# A nanobody against a helix-and-loop surface of ribosome-binding factor A

The nanobody covered a patch of ribosome-binding factor A, from Pseudomonadota, made up of one face of a helix, the loop leading into it, and a strand with the loop that follows. The surface mixed hydrophobic and charged side chains with polar groups available for hydrogen bonding.

Target sequence: MQEPFNKINLRSKRGFKIADHIRKTVSEIVRAKVRDPRVNTVTITDVEMTYDISIAKIFYSVYPWSENSLKEAHAGLHSSKKFIRMQLGKELTCYKIPQLTFKLDTSLDHGDRINELLNRISE

Starting nanobody: DVQLVESGGGLVNPGGSLRLSCAASGRSISNYVMGWFRQAPGKEREFVVAIVFGIILDDAVSLEGRFTISRDNAKNTVYLQINSLRPEDTAVYYCASVLFLRIKHYSEPSSFDYWGQGTLVTVSS

Backbone model:
Amino acid sequence: MQEPFNKINLRSKRGFKIADHIRKTVSEIVRAKVRDPRVNTVTITDVEMTYDISIAKIFYSVYPWSENSLKEAHAGLHSSKKFIRMQLGKELTCYKIPQLTFKLDTSLDHGDRINELLNRISE
Amino acid sequence: DVQLVESGGGLVNPGGSLRLSCAASGRSISNYVMGWFRQAPGKEREFVVAIVFGIILDDAVSLEGRFTISRDNAKNTVYLQINSLRPEDTAVYYCASVLFLRIKHYSEPSSFDYWGQGTLVTVSS
Repeated sequence: MQEPFNKINLRSKRGFKIADHIRKTVSEIVRAKVRDPRVNTVTITDVEMTYDISIAKIFYSVYPWSENSLKEAHAGLHSSKKFIRMQLGKELTCYKIPQLTFKLDTSLDHGDRINELLNRISE
Repeated sequence: DVQLVESGGGLVNPGGSLRLSCAASGRSISNYVMGWFRQAPGKEREFVVAIVFGIILDDAVSLEGRFTISRDNAKNTVYLQINSLRPEDTAVYYCASVLFLRIKHYSEPSSFDYWGQGTLVTVSS
């Protein structure tokens, strides 16, 4: 099976550098500047940009891995989106500030959720 | 075990709309990630959209926002609304599920434990 080569070529080197900068900056903003306690469970894991650099897709995970943490994170990030974008704009002086979308990252191995499953089974 | 049965597929004209249903039985789907995948002839099964706890998991760039998932826990059913249908949307559409605690990559078919048999959507050219 041959992977579609054009998907790999769809990311520019400039887009990748901007995405990495945004990832680091948004991580700092969420950790240090957002005061909504509903984002306390959030870790920023990755950022992907659209081709024209108009949208930043910001991936996040939550700890603990639970319904409550997920709902709080979703609500807190959406409530804080404008603030996060404003703070990000102070760091992106050379180009337009992208629109932000937050996407849940489910790919991380969460050892705690495995232990939770085992504990429930043994009780 | 969860059993999943899709319905609502059929033949439609370009620009039309369909609502697919995925009726679940055996267990409540309230703690499951519920997803839709599709497979066109000669192609690999591809992710369309998923939902967990009312939070939509999607790849909107590839699908241009034409696909909307919803969930009715009282009916134990998941829906896929497909708008502005195009001939390239012709595929078998599959419903899939996995416990929230077990999910890894929601865009990968291998992450899902339970699958329906699929429902065919044909968009005339």

All structures, and each verdict on whether a change helped, hurt or left binding alone, came from computation rather than measurement.

In the starting model, the binder's CDR2 laid F53 and I55 along the target helix, against E67, L70 and H74. Binder L57 met target L104 on the strand, binder D58 formed a salt bridge with target K103, and framework V61 touched target K57. In CDR3, F100 rested against target W65, S66 and L70, while binder residues 103 to 106 followed the target loop at T106 and S107. Each mutant was built on the best design so far, the working design, and all changes refer to the binder.

## The helix face and the neighbouring strand

F53Y/L101I was predicted to be deleterious. Binder Y53 kept the phenylalanine's contacts with target E67 and L70 and also reached K71. At binder position 101, leucine had grazed target W65 and L117, whereas isoleucine grazed only W65. These small differences did not explain the result.

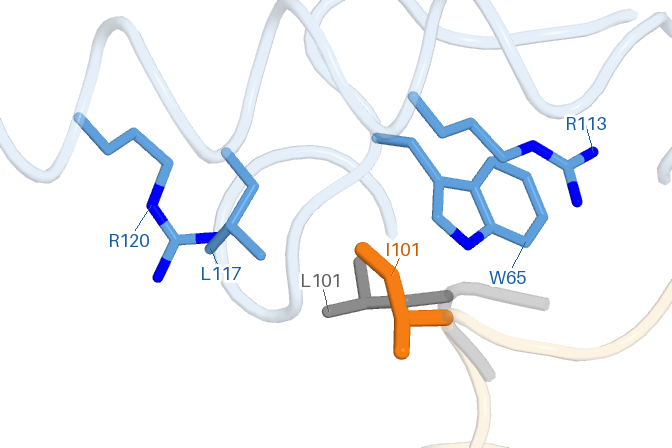
L101I is shown near target W65, R113, L117 and R120, with the old side chain gray, the new one orange and target residues blue. Each close-up shows one of several predicted models, with close polar atoms joined by dashes; the description keeps to bonds found in a majority of the models.

With D58G/Y106L, the modelled interface deteriorated. Glycine removed the carboxylate that had paired with target K103. Binder Y106 had leaned on target T106 and hydrogen-bonded to it through the backbone, but leucine only brushed it. The nanobody shifted, and its K104 also lost a backbone bond to T106. Either change could have been responsible.

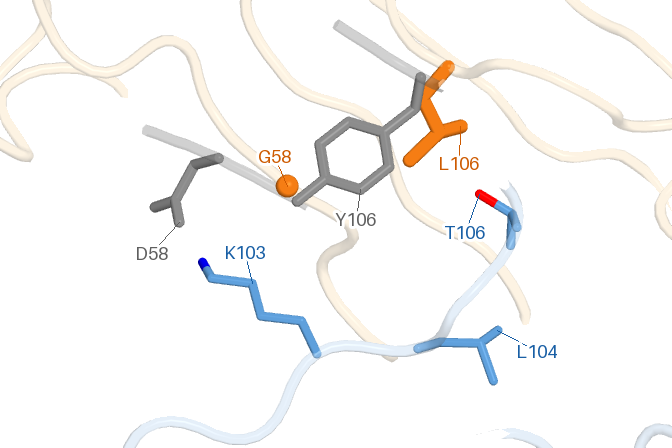
Y106L and D58G are shown with target K103, L104 and T106.

D59Q/F100M was expected to be a weaker binder. Binder D59 had little to lose, having only skimmed target K57. Methionine at 100 still met target W65, but gave up the backbone hydrogen bond to it and the packing against S66 and L70. The pose moved, trading several contacts along the target loop for others, including a salt bridge from binder K104 to target D46. A flexible chain probably filled this site less well than a flat ring.

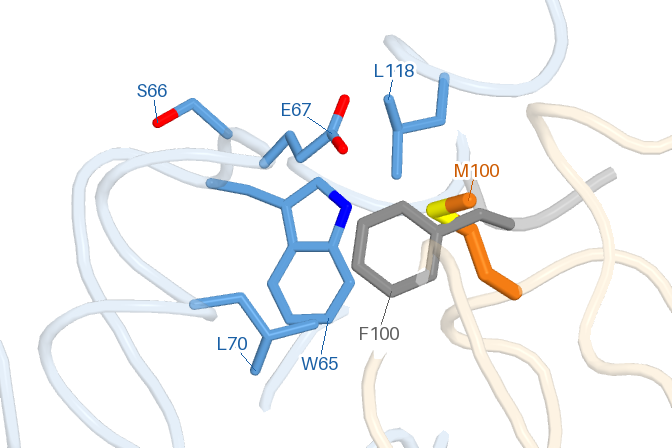
F100M is shown among target W65, S66, E67 and L70.

## CDR3 and the target loops

L101I/I103P was predicted to be strongly deleterious. No reliable binding orientation emerged, so new contacts could not be read. Binder I103 had rested on target T106. Proline restricts the backbone and lacks an amide hydrogen, so it may have distorted CDR3, although it was not tested alone.

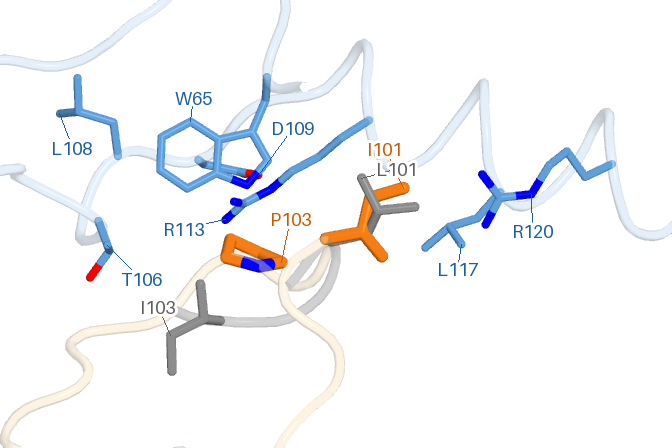
I103P and L101I are overlaid on the earlier pose, near target W65, T106, L108 and R113.

F53Y/K104H improved the modelled interface and replaced the starting nanobody as the working design. Binder Y53 now lay against target E67 and K71 instead of E67 and L70, a setting that plausibly suited its hydroxyl. Binder H104 kept the backbone bond to target T106. Where lysine had bonded backbone to backbone with target S107, histidine both hydrogen-bonded to that backbone and packed against the residue. Since F53Y had fared worse with another partner, histidine may have mattered, but neither change was isolated.

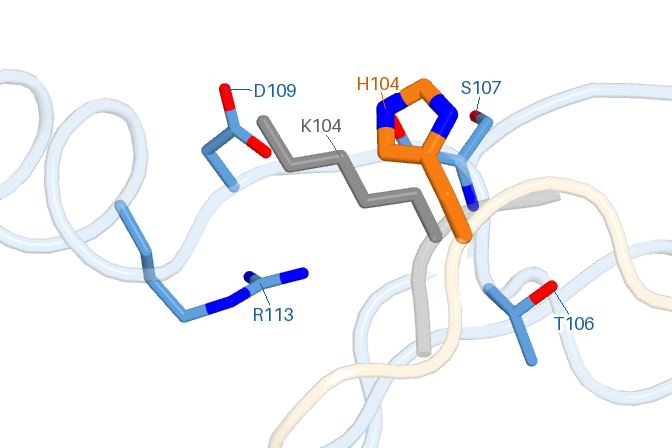
K104H is shown beside target T106, S107, D109 and R113.

L99P/H105K/Y106E was predicted to be beneficial, and all three changes were carried forward. Binder K105 preserved the packing on target S107 and added backbone hydrogen bonding with T106, while binder H104 gave up its own bond to T106. Binder E106 hydrogen-bonded to that threonine where tyrosine had simply packed, a reasonable match for a polar loop. Position 99 made no lasting target contact before or after, so any effect of the proline was presumably on the shape of CDR3.

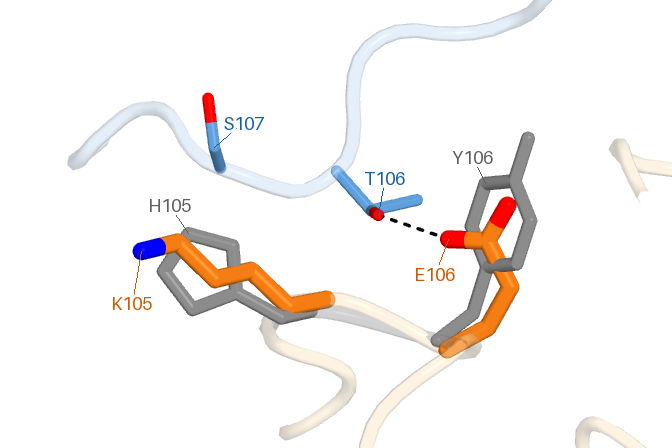
H105K and Y106E are shown with target T106 and S107, the old binder overlaid on the new pose.

For F100L/H104V, the modelled interface deteriorated sharply, leaving no trustworthy pose. In the working design, binder F100 spanned target W65, S66, L70 and L104, and binder H104 lay against target S107. Both replacements were smaller and non-aromatic and might have left gaps, but their effects could not be separated.

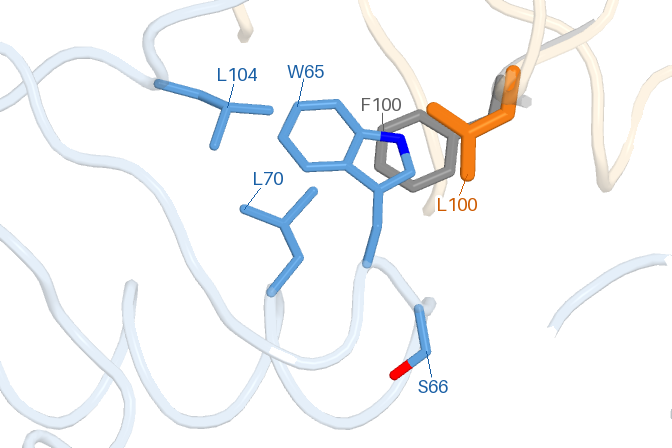
F100L is overlaid on the earlier pose, among target W65, S66, L70 and L104.

L57F/I103A/S107Y was expected to be a much weaker binder and could not be placed with confidence. Binder L57 had contacted target L104, and binder I103 had packed on target T106 while its backbone bonded to R113. The binder's own S107 had no persistent contact. Crowding at 57 and lost bulk at 103 were both plausible causes.

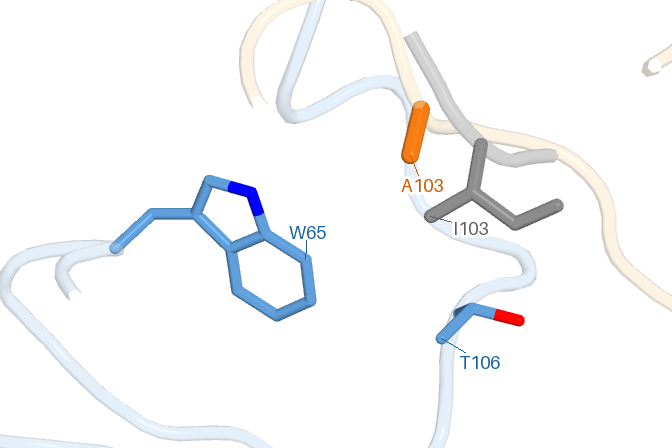
I103A is shown with target W65 and T106.

H104R/K105N was predicted to be deleterious. Arginine left target S107 for salt bridges with target D46, E48 and D105. Asparagine packed on target F59 and paired its backbone with target L104 instead of T106. As the nanobody shifted, its F100 lost the hydrogen bond to target W65, and its E106 the one to T106. The new charge pairs apparently did not repay the disturbance to CDR3.

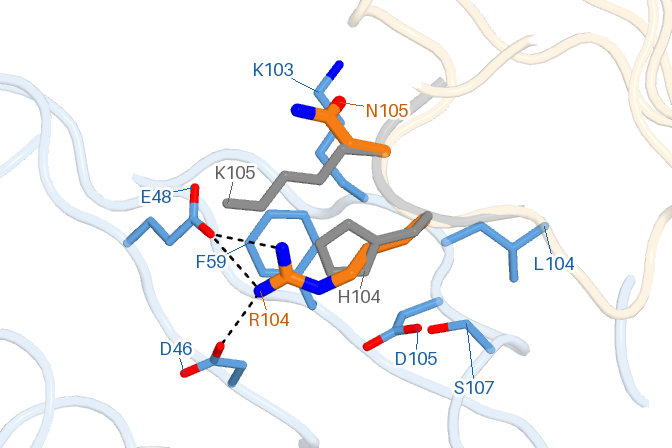
H104R and K105N are shown with target D46, E48, F59, L104, D105 and S107, the old binder overlaid on the new pose.

L101Y/K105R/S107Q made the modelled interface far worse. Tyrosine at 101 lost leucine's glancing contact with target R113, and binder position 107 remained unengaged. Binder R105 kept the backbone pairing with target T106 but no longer packed on target S107. The displacement extended to CDR2, where Y53 gained target L70 and I55 lost K71. These modest differences did not fully account for so large a drop.

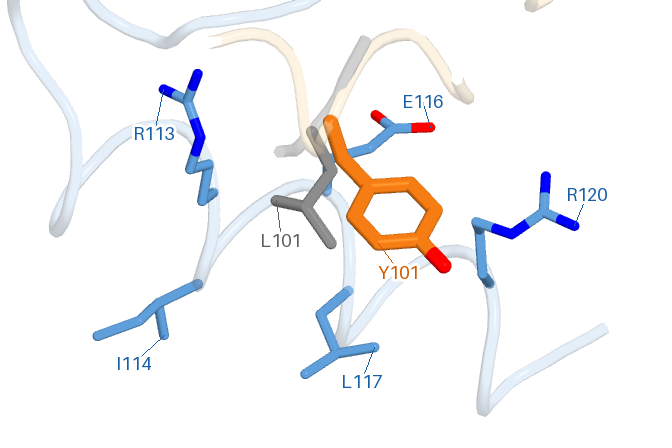
L101Y is shown near target R113, I114, E116, L117 and R120.

## Across the helix, strand and loops

Y53Q/D58N was predicted to be highly deleterious, with no dependable pose. The mutant removed both the ring that lay on target E67 and the negative charge that paired with target K103. Neutral amides can hydrogen-bond, but they supply neither an aromatic face nor a salt bridge, and either loss may have counted.

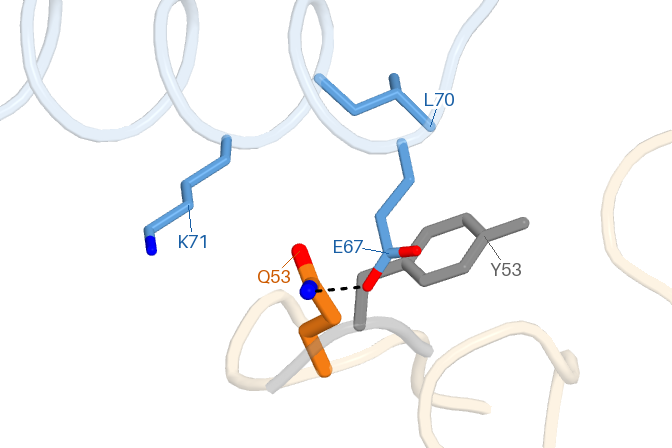
Y53Q is shown against target E67, L70 and K71.

I103L/E106Y was expected to bind far more weakly. Both new side chains packed on target T106, but the backbone bond from binder 103 to target R113 disappeared, as did the glutamate's bond to T106. In the shifted pose, binder H104 regained a backbone bond to T106, while binder K105 lost its hold on target T106 and S107. Packing alone seemed a poor substitute for that polar network.

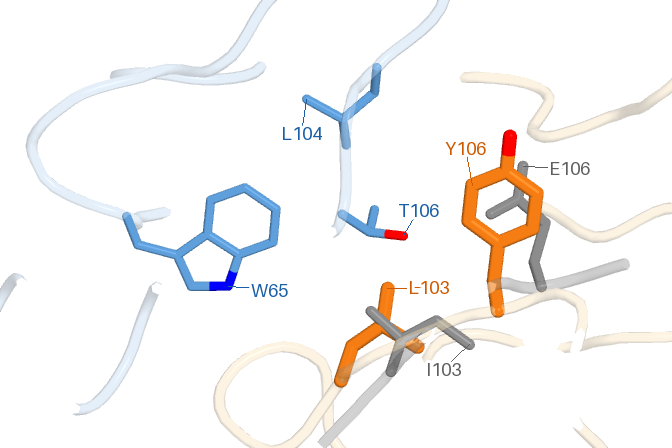
I103L and E106Y are shown with target W65, L104 and T106.

After I55F/F100Y, the modelled interface deteriorated severely, and no convincing placement was found. Binder I55 had fitted against target L70, K71 and H74, sharing L70 with binder F100. Both changes added bulk around that leucine, and tyrosine brought a hydroxyl to a largely hydrophobic site, so a poor fit at either position was conceivable.

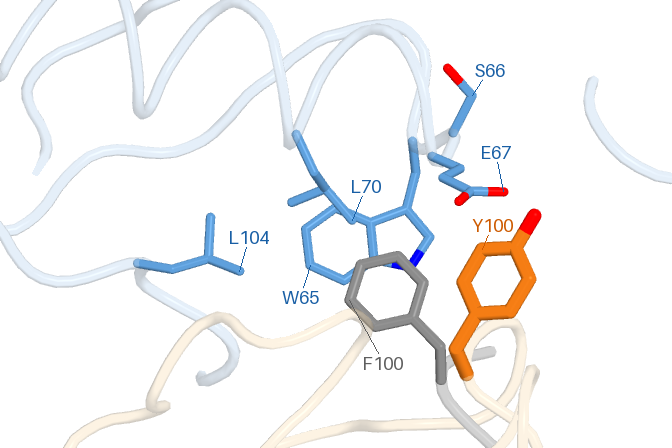
F100Y is shown among target W65, S66, E67, L70 and L104.

## Around the target's tryptophan

D59F/L101I was expected to be a stronger binder and became the working design. Neither aspartate nor phenylalanine at binder position 59 held a stable target contact. Isoleucine at 101 brushed target W65 as well as the R113 that leucine had grazed. The contacts offered no clear reason for the gain. L101I had also appeared in two unfavorable mutants, so it could not be called helpful in itself.

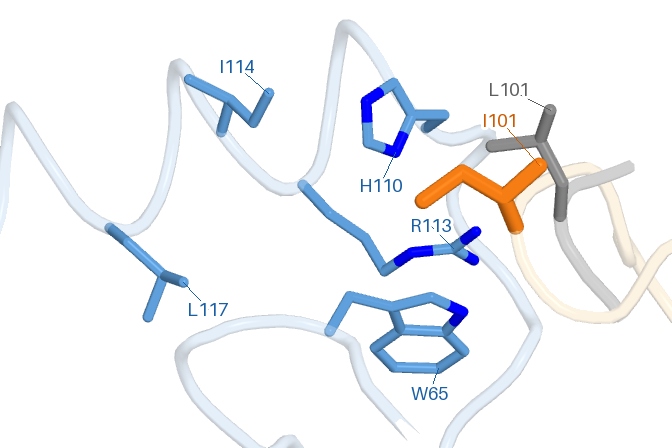
L101I is shown near target W65, H110, R113, I114 and L117.

V52M/F100L was predicted to be strongly deleterious and yielded no credible pose. Binder V52 had been only lightly in touch with target L70, whereas binder F100 linked the target's W65 loop, helix and strand. This second setback involving F100L suggested that the ring mattered, though the longer methionine could also have interfered.

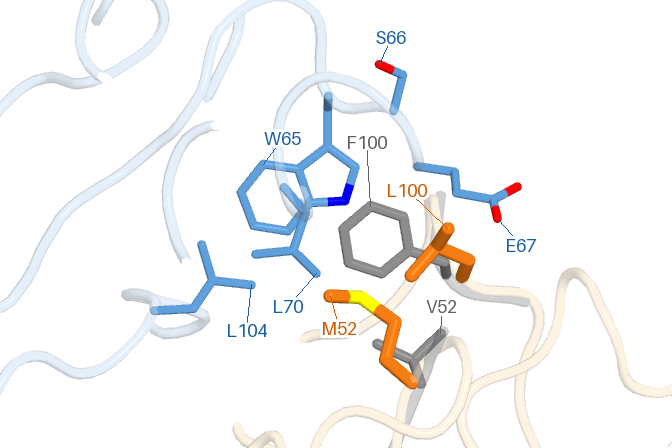
F100L and V52M are overlaid on the earlier pose, beside target W65, S66, L70 and L104.

Y53Q/F100R was expected to be a far weaker binder, and its orientation was again uncertain. Glutamine replaced the ring lying against target E67 and K71, and arginine put a charge where phenylalanine had met target W65, L70 and L104. Burying that charge would probably be costly, but Y53Q had also featured in an earlier large decline.

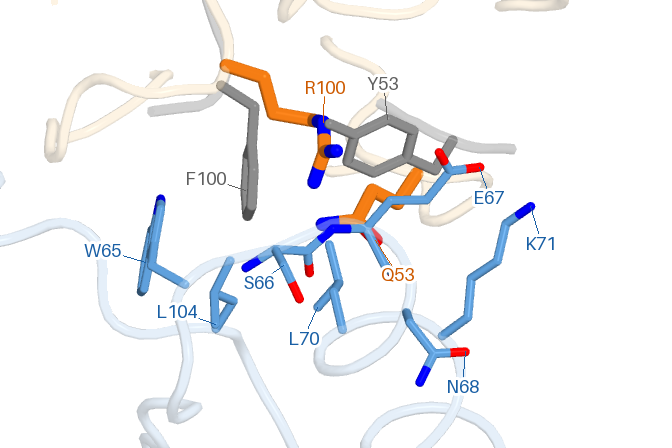
F100R and Y53Q are overlaid on the earlier pose, near target W65, E67, L70, K71 and L104.

## The whole interface

The best design overall carried F53Y/D59F/L99P/L101I/K104H/H105K/Y106E. Its interface was modelled with confidence, and it was predicted to be a far better binder than the starting nanobody.

Final nanobody: DVQLVESGGGLVNPGGSLRLSCAASGRSISNYVMGWFRQAPGKEREFVVAIVYGIILDFAVSLEGRFTISRDNAKNTVYLQINSLRPEDTAVYYCASVPFIRIHKESEPSSFDYWGQGTLVTVSS

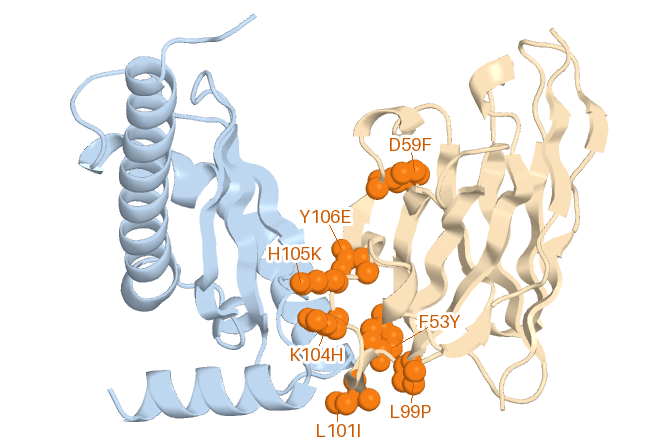
The final complex is shown with the target pale blue, the binder pale orange and the side chains that differ from the start as orange spheres.

Because changes always came in groups, preferences at single positions remained inferences. The predictions favored phenylalanine at binder position 100, against target W65, S66, L70 and L104; every mutant with methionine, leucine, tyrosine or arginine there lost ground. In CDR2 they favored an aromatic ring at 53 beside target E67 and K71, aliphatic side chains at 55 on the helix and 57 on the strand, and aspartate at 58 next to target K103.

Along the target's polar loop, they favored a well-aligned, hydrogen-bonded CDR3. Binder I103 bonded through its backbone to target R113, binder H104 engaged target S107 and L108, and binder K105 paired backbone to backbone with target T106. Binder E106 hydrogen-bonded to T106 and, in the final model, held the salt bridge to target K103, on which D58 now only packed. The predictions argued against combinations that enlarged binder residues 55 or 57, put glutamine at 53, removed the acid at 58, replaced I103, or pulled CDR3 away from target T106 and S107, even in exchange for new salt bridges.